The target was a SAM-dependent methyltransferase from Alphaproteobacteria.

Target sequence: MLFDINRVKENKIRSRETRSRHFLLKRVFSDLENRILELTVPWEYGLIEGCRKNDLEELSKDDRIIIAEFKHVPAENKRVDLYANLMQMHWSNDPYSDFSEKVKLIKPKGQFFCCLFGAETLNELRDSFFKAEMELFGVTSPRISPLPEIRDVGNLAAKVGLNNSVVDRDIIKVGYKSIEDLFSDLKKMGETNAIIGRRKGLTTKKLIHKVEKFYFKNHSDRKLGENVTSIRATFEVIFLYGTK

Starting minibinder sequence: MTRREFDRLPADAADVRYLLRRFGSVPAGNFVYVDDDVTSERHFYQVNGNPPLPTEEQVRAALAEFRAARRRR

Predicted complex (target, then binder):
């Protein structure tokens, strides 16, 4: 089991307010909302999972759509002609089963939207942990949870029976003054368990200091006219669309 | 249609998303945003296939239809 689903949910509940205000998640939620608003094919009944009602400025006012922060259990045999999942599916221990479950909610010719973090997310932090652990211990173990590659998301969409599926991505790079600022930001998003795996007894102050040294060495920028170097972190947001 | 030919069309992100959904492929470039602390680069892909790129006529017709539908909503 890659993820403790109860802990993932608990972290999102704890960070609920900071998550809704976070610039990256606001950008992603707005982007998905715009994709739905851009539809030219009519739809009558929709379900959006993975955000709070007020996270979506326009669709929160649409009585045809149920917005559920986590999982919504619809009335028996009720299907939707529009389904969207926001920032949940990268936490899946069984992606085929989880995607298949959501596709079953959709009427024939209904529309499926999904956004999730992809494999390029935090590649700089992953690299820095690898180098620090190799230097300190001569071995390494994964610290950043595996996230899906965009090709694998596309292949999965076909496998679960979505037609005319397409993917695109937004590669967002954010500057931080320190690794502690990066970790704080991940906590505000409620994404620490998906992005940073925890191993007891192996994450010491000594390791973190070494990680930060490699991070600044290999993944930092100097801005013109500044004495301060910032580090960059990559967030890959994959958007999947398909029809049943 | 070539990337250079497409670049001469005044297409925004919504237009490109529509074309990708409609044709399965689009010769669009990346959309780039740069700020001091944040950059964003949008990559439009096709996956699970290799459909031929649309012609200029197909793109212009599709965009006209899409833009007309957006104005009526």
């Amino acid at each position: 089991m890659l993820f403790d689903i109860n802990r993932v949910k608990e972290n999102k509940i704890r960070s609920r307010e900071t998550r809704s205000r976070h610039f990256l998640l606001k950008r992603v939620f707005s982007d998905l909302e715009n994709r739905i608003l851009e539809l030219t094919v009519p739809w009558e009944y929709g379900l959006i999972e993975g955000c709070r009602k007020n996270d979506l400025e326009e669709l929160s006012k649409d009585d045809r759509i149920i917005i559920a922060e986590f999982k919504h259990v619809p009335a028996e045999n009720k299907r939707v002609d529009l389904y969207a999942n926001l920032m949940q599916m990268h936490w899946s221990n069984d992606p085929y089963s989880d995607f298949s479950e959501k596709v079953k909610l959709i009427k024939p010719k209904g529309q499926f939207f999904c956004c999730l973090f992809g494999a390029e997310t935090l590649n700089e932090l992953r690299d820095s942990f690898f180098k620090a652990e190799m230097e300190l211990f001569g071995v390494t173990s994964p610290r950043i949870s595996p996230l899906p590659e965009i090709r694998d998301v596309g292949n999965l969409a076909a496998k679960v029976g979505l037609n005319n599926s397409v993917v695109d991505r937004d590669i967002i790079k954010v500057g931080y003054k320190s690794i502690e600022d990066l970790f704080s930001d991940l906590k505000k998003m409620g994404e620490t368990n998906a992005i940073i795996g925890r191993r007891k007894g192996l994450t010491t102050k000594k390791l973190i200091h070494k990680v930060e040294k490699f991070y600044f060495k290999n993944h930092s920028d100097r801005k013109l006219g500044e004495n301060v170097t910032s580090i960059r972190a990559t967030f890959e947001v994959i958007f999947l669309y398909g029809t049943k | 249609m070539t990337r250079r030919e497409f670049d001469r069309l005044p297409a925004d992100a919504a237009d490109v998303r529509y074309l990708l959904r409609r044709f399965g492929s689009v010769p669009a470039g990346n959309f780039v945003y740069v700020d001091d602390d944040v950059t964003s680069e949008r990559h439009f892909y096709q996956v699970n296939g290799n459909p031929p790129l649309p012609t200029e006529e197909q793109v212009r017709a599709a965009l006209a239809e899409f833009r007309a539908a957006r104005r009526r909503r």

Every structure and change in binding described here was predicted by computation, not measured.

The first candidate changed the binder's arginine 21 to phenylalanine. Arg21, in the second helix, had rested against target Tyr241. The substitution produced much weaker predicted binding. No reliable complex was modelled, so the cause was unclear, though a rigid ring may have fitted poorly where a flexible, charged chain had lain.

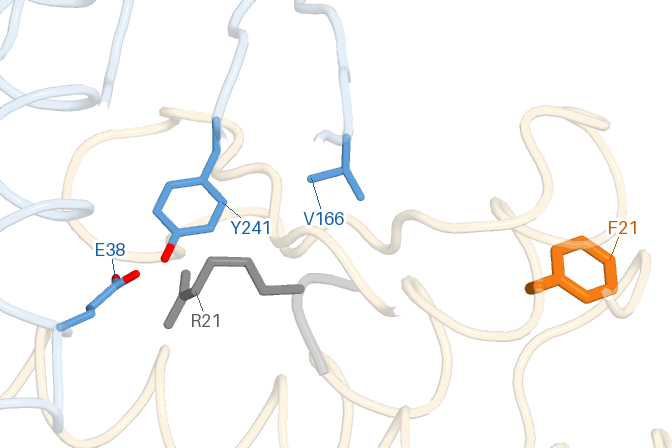
Arginine 21 to phenylalanine, overlaid on the parent pose near target Glu38, Val166 and Tyr241, with the old side chain gray, the new one orange and target residues blue. Throughout, dashed lines are the polar contacts of just the one model drawn; some don't hold up in repeat predictions, and the text doesn't count them.

The next candidate combined proline 10 to phenylalanine with valine 38 to threonine. Pro10, in a loop, had made no lasting target contact, while Val38, in the second strand, had packed against target Phe23. The pair was predicted to strongly disfavor complex formation. The binder had no dependable placement. A hydroxyl beside Phe23 or the loss of proline's rigidity could have been responsible.

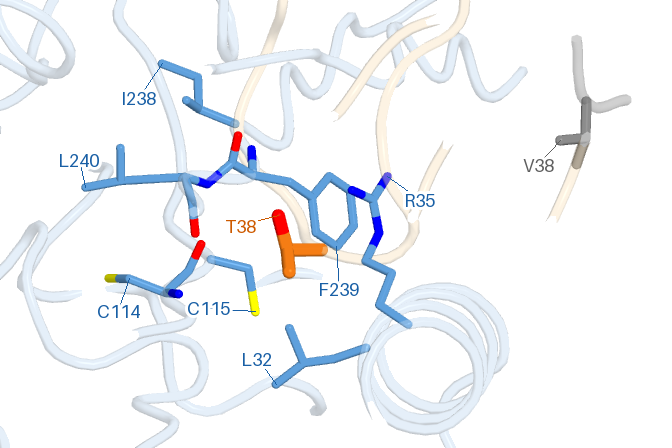
Valine 38 to threonine, overlaid on the parent pose, with target residues including Leu32, Arg35 and Phe239.

Valine 38 to methionine was then paired with arginine 42 to lysine. Val38 had touched target Phe23. Arg42, on the same strand, had formed salt bridges with target Asp31 and Asp170 and packed on the latter, but lay near the target's positive Arg27 and Arg35. Of the parent sequence and this variant, the better predicted binder was the variant, and both substitutions were carried forward. Met38 reached Ile172 as well as Phe23, while Lys42 kept both salt bridges and was no longer close to Arg35. Wider hydrophobic contact, less repulsion or both may have helped.

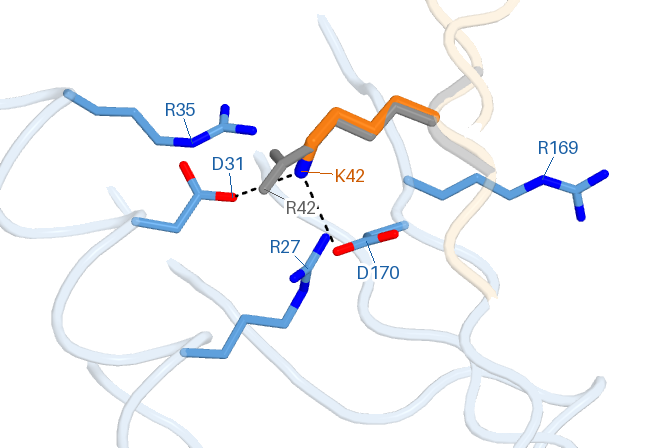
Arginine 42 to lysine, with target Arg27, Asp31, Arg35 and Asp170.

On the new parent sequence, alanine 14 to histidine was tried with aspartate 36 to phenylalanine. Ala14, in the second helix, had sat against target Glu38, and the loop residue Asp36 had no regular partner on the target. The result was far weaker modelled binding. With no credible pose, crowding by histidine could not be distinguished from the cost of putting a hydrophobic ring in the loop.

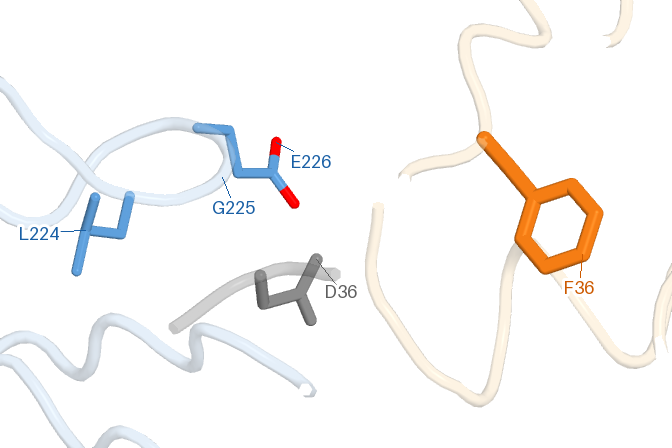
Aspartate 36 to phenylalanine, overlaid on the parent pose near target Leu224, Gly225 and Glu226.

Another candidate reverted lysine 42 to arginine, keeping Met38. Lys42 had bridged target Asp31 and Asp170. In the prediction, the reversion heavily disfavored complex formation. Although the resulting pose was uncertain, the comparison showed that lysine mattered alongside Met38. Its smaller charged group may have fitted better among the target's arginines.

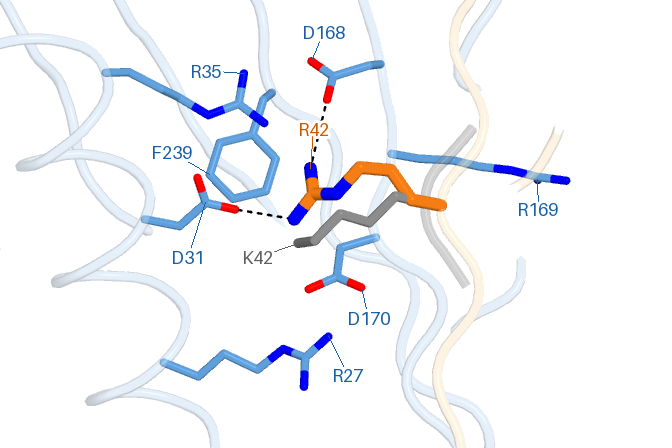
Lysine 42 to arginine, with target residues including Arg27, Asp31, Arg35 and Asp170.

Aspartate 37 to phenylalanine came together with phenylalanine 66 to serine. Asp37, in the loop before the second strand, had made a backbone hydrogen bond with target Gly175. Phe66, in the third helix, had covered target Glu38 and Thr40. The parent sequence was by far the better predicted binder of the two. The variant found no settled position, perhaps because serine removed helix packing or because the loop needed a polar residue.

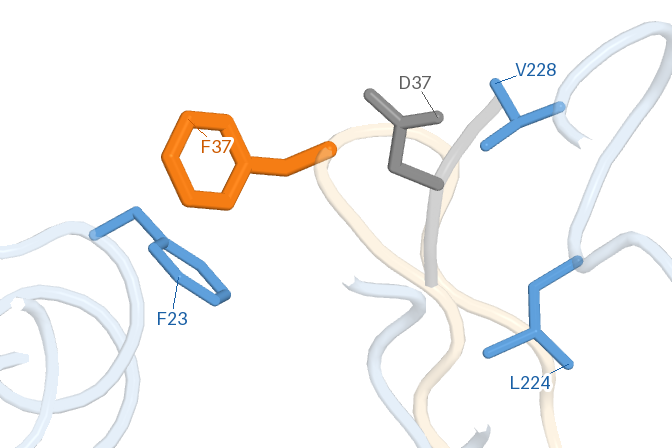
Aspartate 37 to phenylalanine, overlaid on the parent pose near target Phe23, Leu224 and Val228.

Methionine 38 to leucine was tested alone. Met38 had lain against target Phe23 and Ile172. This substitution produced much weaker computed binding. No trustworthy pose emerged. Since leucine is also hydrophobic, shape probably mattered, with methionine's unbranched chain adapting to a surface that leucine could not match.

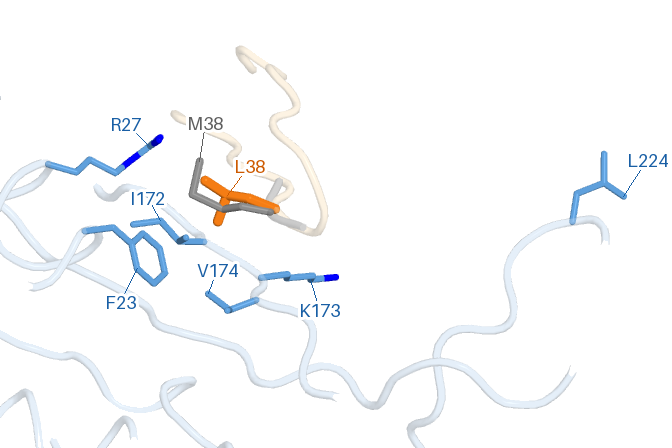
Methionine 38 to leucine, with target residues including Phe23, Arg27 and Ile172.

Aspartate 15 to glutamate was combined with lysine 42 to arginine. Asp15, in the second helix, had not consistently touched the target, whereas Lys42 had paired with target Asp31 and Asp170. Together they were predicted to disfavor complex formation by a wide margin. Glu15 found no steady partner either. Arg42 kept both salt bridges but again approached target Arg35, supporting repulsion as an explanation. The binder's Arg73 also lost a hydrogen bond to the backbone of target Leu39.

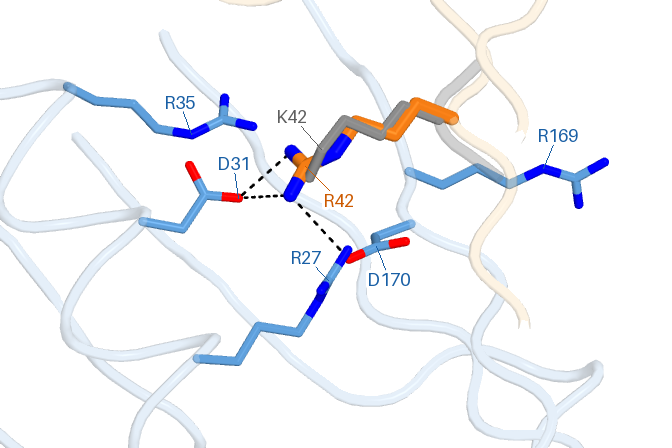
Lysine 42 to arginine, with target Arg27, Asp31, Arg35, Arg169 and Asp170.

The following candidate changed only aspartate 37 to valine, at the residue whose backbone had bonded to target Gly175. Between this variant and the parent sequence, modelled binding greatly favored the parent. The complex could not be placed with confidence. Valine offers the same backbone groups, so its branching or lack of charge may have unsettled the loop.

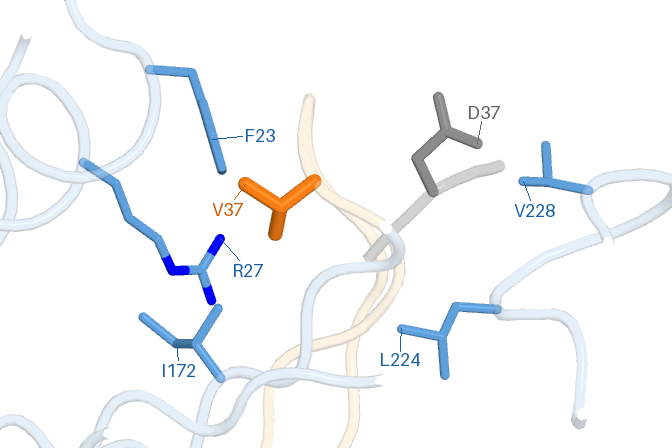
Aspartate 37 to valine, overlaid on the parent pose, with target residues including Phe23, Leu224 and Val228.

Lysine 42 to glutamate reversed the charge that had engaged target Asp31 and Asp170. It produced far weaker predicted binding. There was no reliable structure to inspect, but a carboxylate facing two aspartates would probably have turned attraction into repulsion, outweighing any benefit from nearby target Arg27.

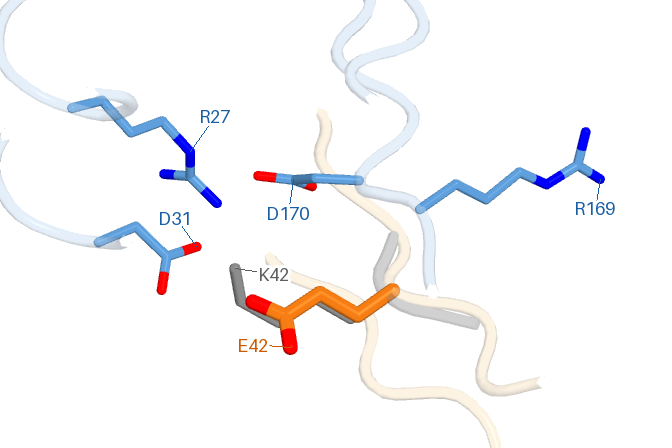
Lysine 42 to glutamate, with target Arg27, Asp31, Arg169 and Asp170.

Valine 34 to glutamate was tried with lysine 42 to arginine. Val34, in the first strand, had lacked a stable target contact, and Lys42 had held its salt bridges to target Asp31 and Asp170. The combination likely disfavored complex formation, according to the prediction. Glu34 gained no lasting contact, and Arg42 kept the bridges while lying near both Arg27 and Arg35, again suggesting repulsion. The contacts did not explain why this loss was smaller than with the other reversions.

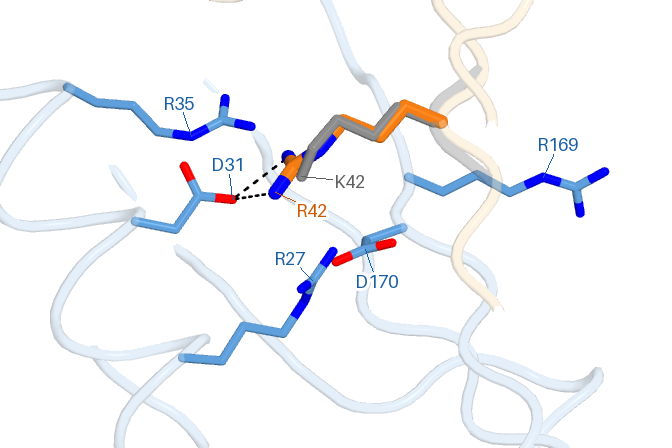
Lysine 42 to arginine, shown among target Arg27, Asp31, Arg35 and Asp170.

Aspartate 37 to glutamate lengthened the loop residue that had shared a backbone hydrogen bond with target Gly175. Neither variant nor parent was clearly the better predicted binder, and the parent sequence was retained. Glu37 only grazed target Lys173, Val174 and Gly175, while the binder's Met38 gained packing on target Arg27. Set beside the valine result, this suggested that an acidic or polar side chain mattered more than that particular hydrogen bond.

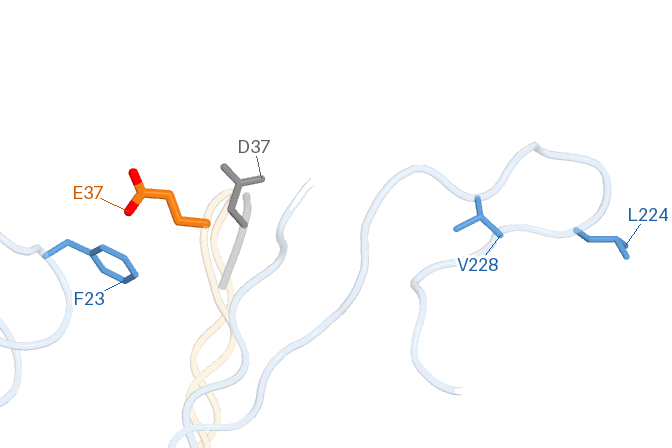
Aspartate 37 to glutamate, with target Phe23, Leu224 and Val228.

Valine 47 to glutamine altered the loop after the second strand, where Val47 had packed against target Val166 in the parent sequence. The substitution produced tighter predicted binding and was carried forward. Gln47 kept the Val166 contact and added one with target Asn164. Its longer chain and polar tip plausibly suited a site where hydrophobic and polar residues met, although no new hydrogen bond appeared.

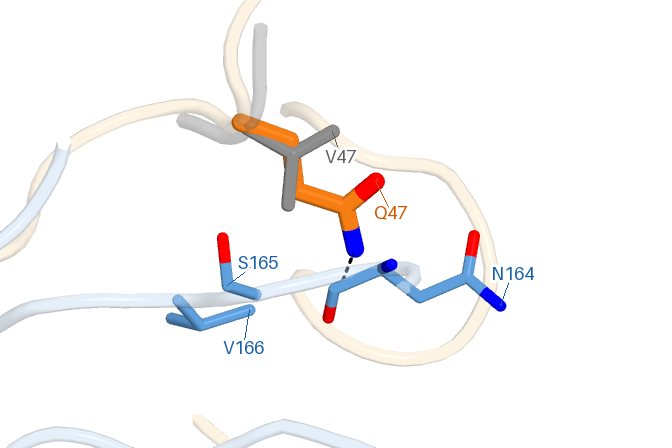
Valine 47 to glutamine, with target Asn164, Ser165 and Val166.

From that parent sequence, alanine 14 to histidine was paired with glutamine 47 to leucine. Ala14 had touched target Glu38, and Gln47 had spanned target Asn164 and Val166. The pair was computed to strongly disfavor complex formation. No convincing pose remained. Both candidates containing His14 had now fared badly, hinting at limited room there, but it was never tested alone, and losing glutamine's amide could also have contributed.

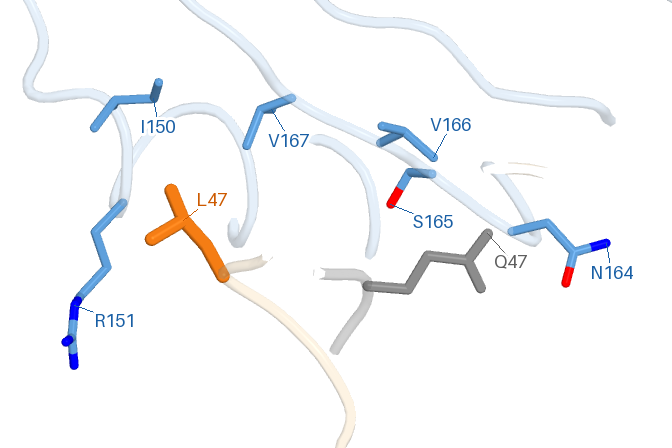
Glutamine 47 to leucine, overlaid on the parent pose, with target residues including Asn164, Ser165 and Val166.

Arginine 17 to tyrosine was made alongside arginine 70 to lysine. Arg17, in the second helix, had formed a salt bridge with target Glu38 and packed against target Arg35 despite their like charges. Arg70, in the third helix, had only brushed Glu38. Of the two sequences, the parent was much the better predicted binder. The variant's placement was uncertain. Losing the salt bridge seemed the likelier cause, though the substitutions were not separated.

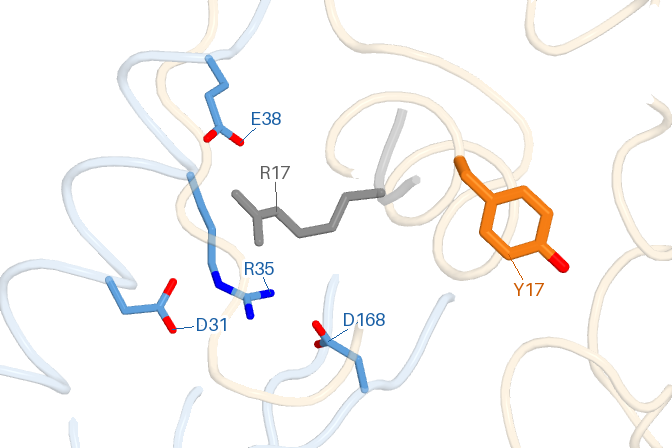
Arginine 17 to tyrosine, overlaid on the parent pose near target Asp31, Arg35, Glu38 and Asp168.

Arginine 21 to valine was combined with histidine 43 to aspartate. Arg21 had leaned on target Tyr241. His43, in the second strand, had packed on target Arg169 and hydrogen-bonded to it, including backbone to backbone. These substitutions produced much weaker modelled binding. No dependable complex formed. Valine may have been too short to reach Tyr241, or aspartate, a poor strand former, may have disturbed the pairing despite its attraction to arginine.

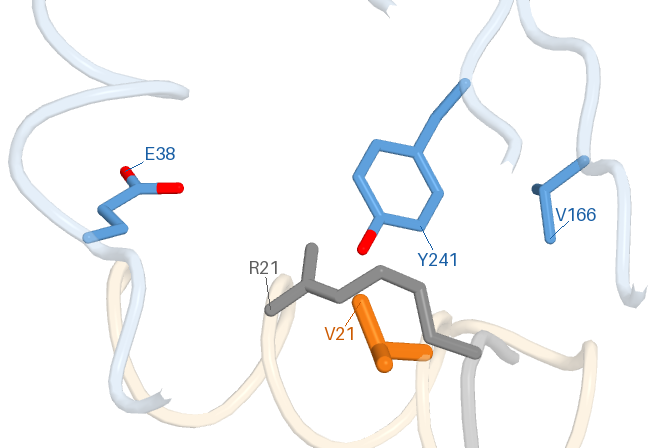
Arginine 21 to valine, overlaid on the parent pose near target Glu38, Val166 and Tyr241.

Tyrosine 45 to isoleucine changed a second-strand residue that had packed on target Ile150, Val167 and Arg169, with hydrogen bonds to Arg169 and the Val167 backbone. The prediction was that it sharply disfavored complex formation. Ile45 kept the Val167 contacts but lost Ile150 and Arg169, and a new hydrogen bond from the binder's Asn48 to the backbone of target Gly154 did not compensate. Tyrosine's broad ring and hydroxyl probably supplied what strand pairing alone could not.

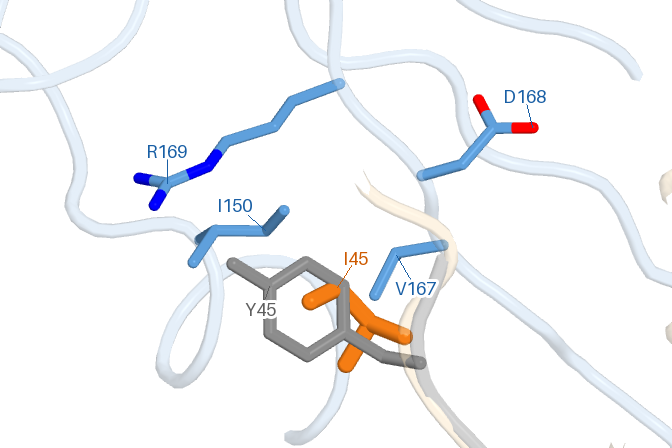
Tyrosine 45 to isoleucine, with target Ile150, Val167, Asp168 and Arg169.

The best design overall carried valine 38 to methionine, arginine 42 to lysine and valine 47 to glutamine. It had a confidently modelled interface and was predicted to bind far better than the starting design.

Final sequence: MTRREFDRLPADAADVRYLLRRFGSVPAGNFVYVDDDMTSEKHFYQQNGNPPLPTEEQVRAALAEFRAARRRR

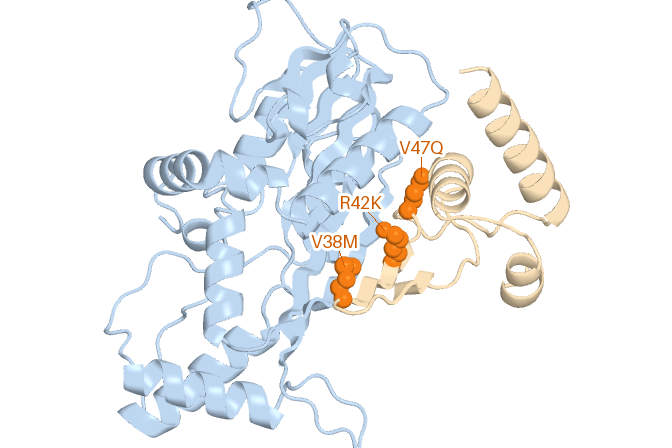
The final complex, with the target pale blue, the binder pale orange and the side chains that differ from the start as orange spheres.

Overall, the predictions favored a binder strand paired along the target's own, with backbone hydrogen bonds from binder residues 37, 39, 41, 43 and 45 to target Gly175, Lys173, Ile171, Arg169 and Val167. They favored flexible, hydrophobic methionine at 38, which in the final model touched target Phe23, Arg27, Ile172 and Val174, and lysine at 42 to engage target Asp31 and Asp170 while avoiding Arg35. Position 45 was best served by tyrosine's ring and hydroxyl, 47 by glutamine's reach across target Asn164 and Val166, and 37 by either acidic residue.

On the helices, the predictions supported keeping Arg21 against target Tyr241. The case for small Ala14 and positive Arg17 at target Glu38, and for aromatic Phe66 at target Thr40, was less certain because they were changed only in pairs, as was the strand's His43. The substitutions most clearly disfavored were phenylalanine at 21, valine at 37, leucine at 38, arginine or glutamate at 42 and isoleucine at 45. At 38 and 42, even a chemically conservative change carried a large predicted cost.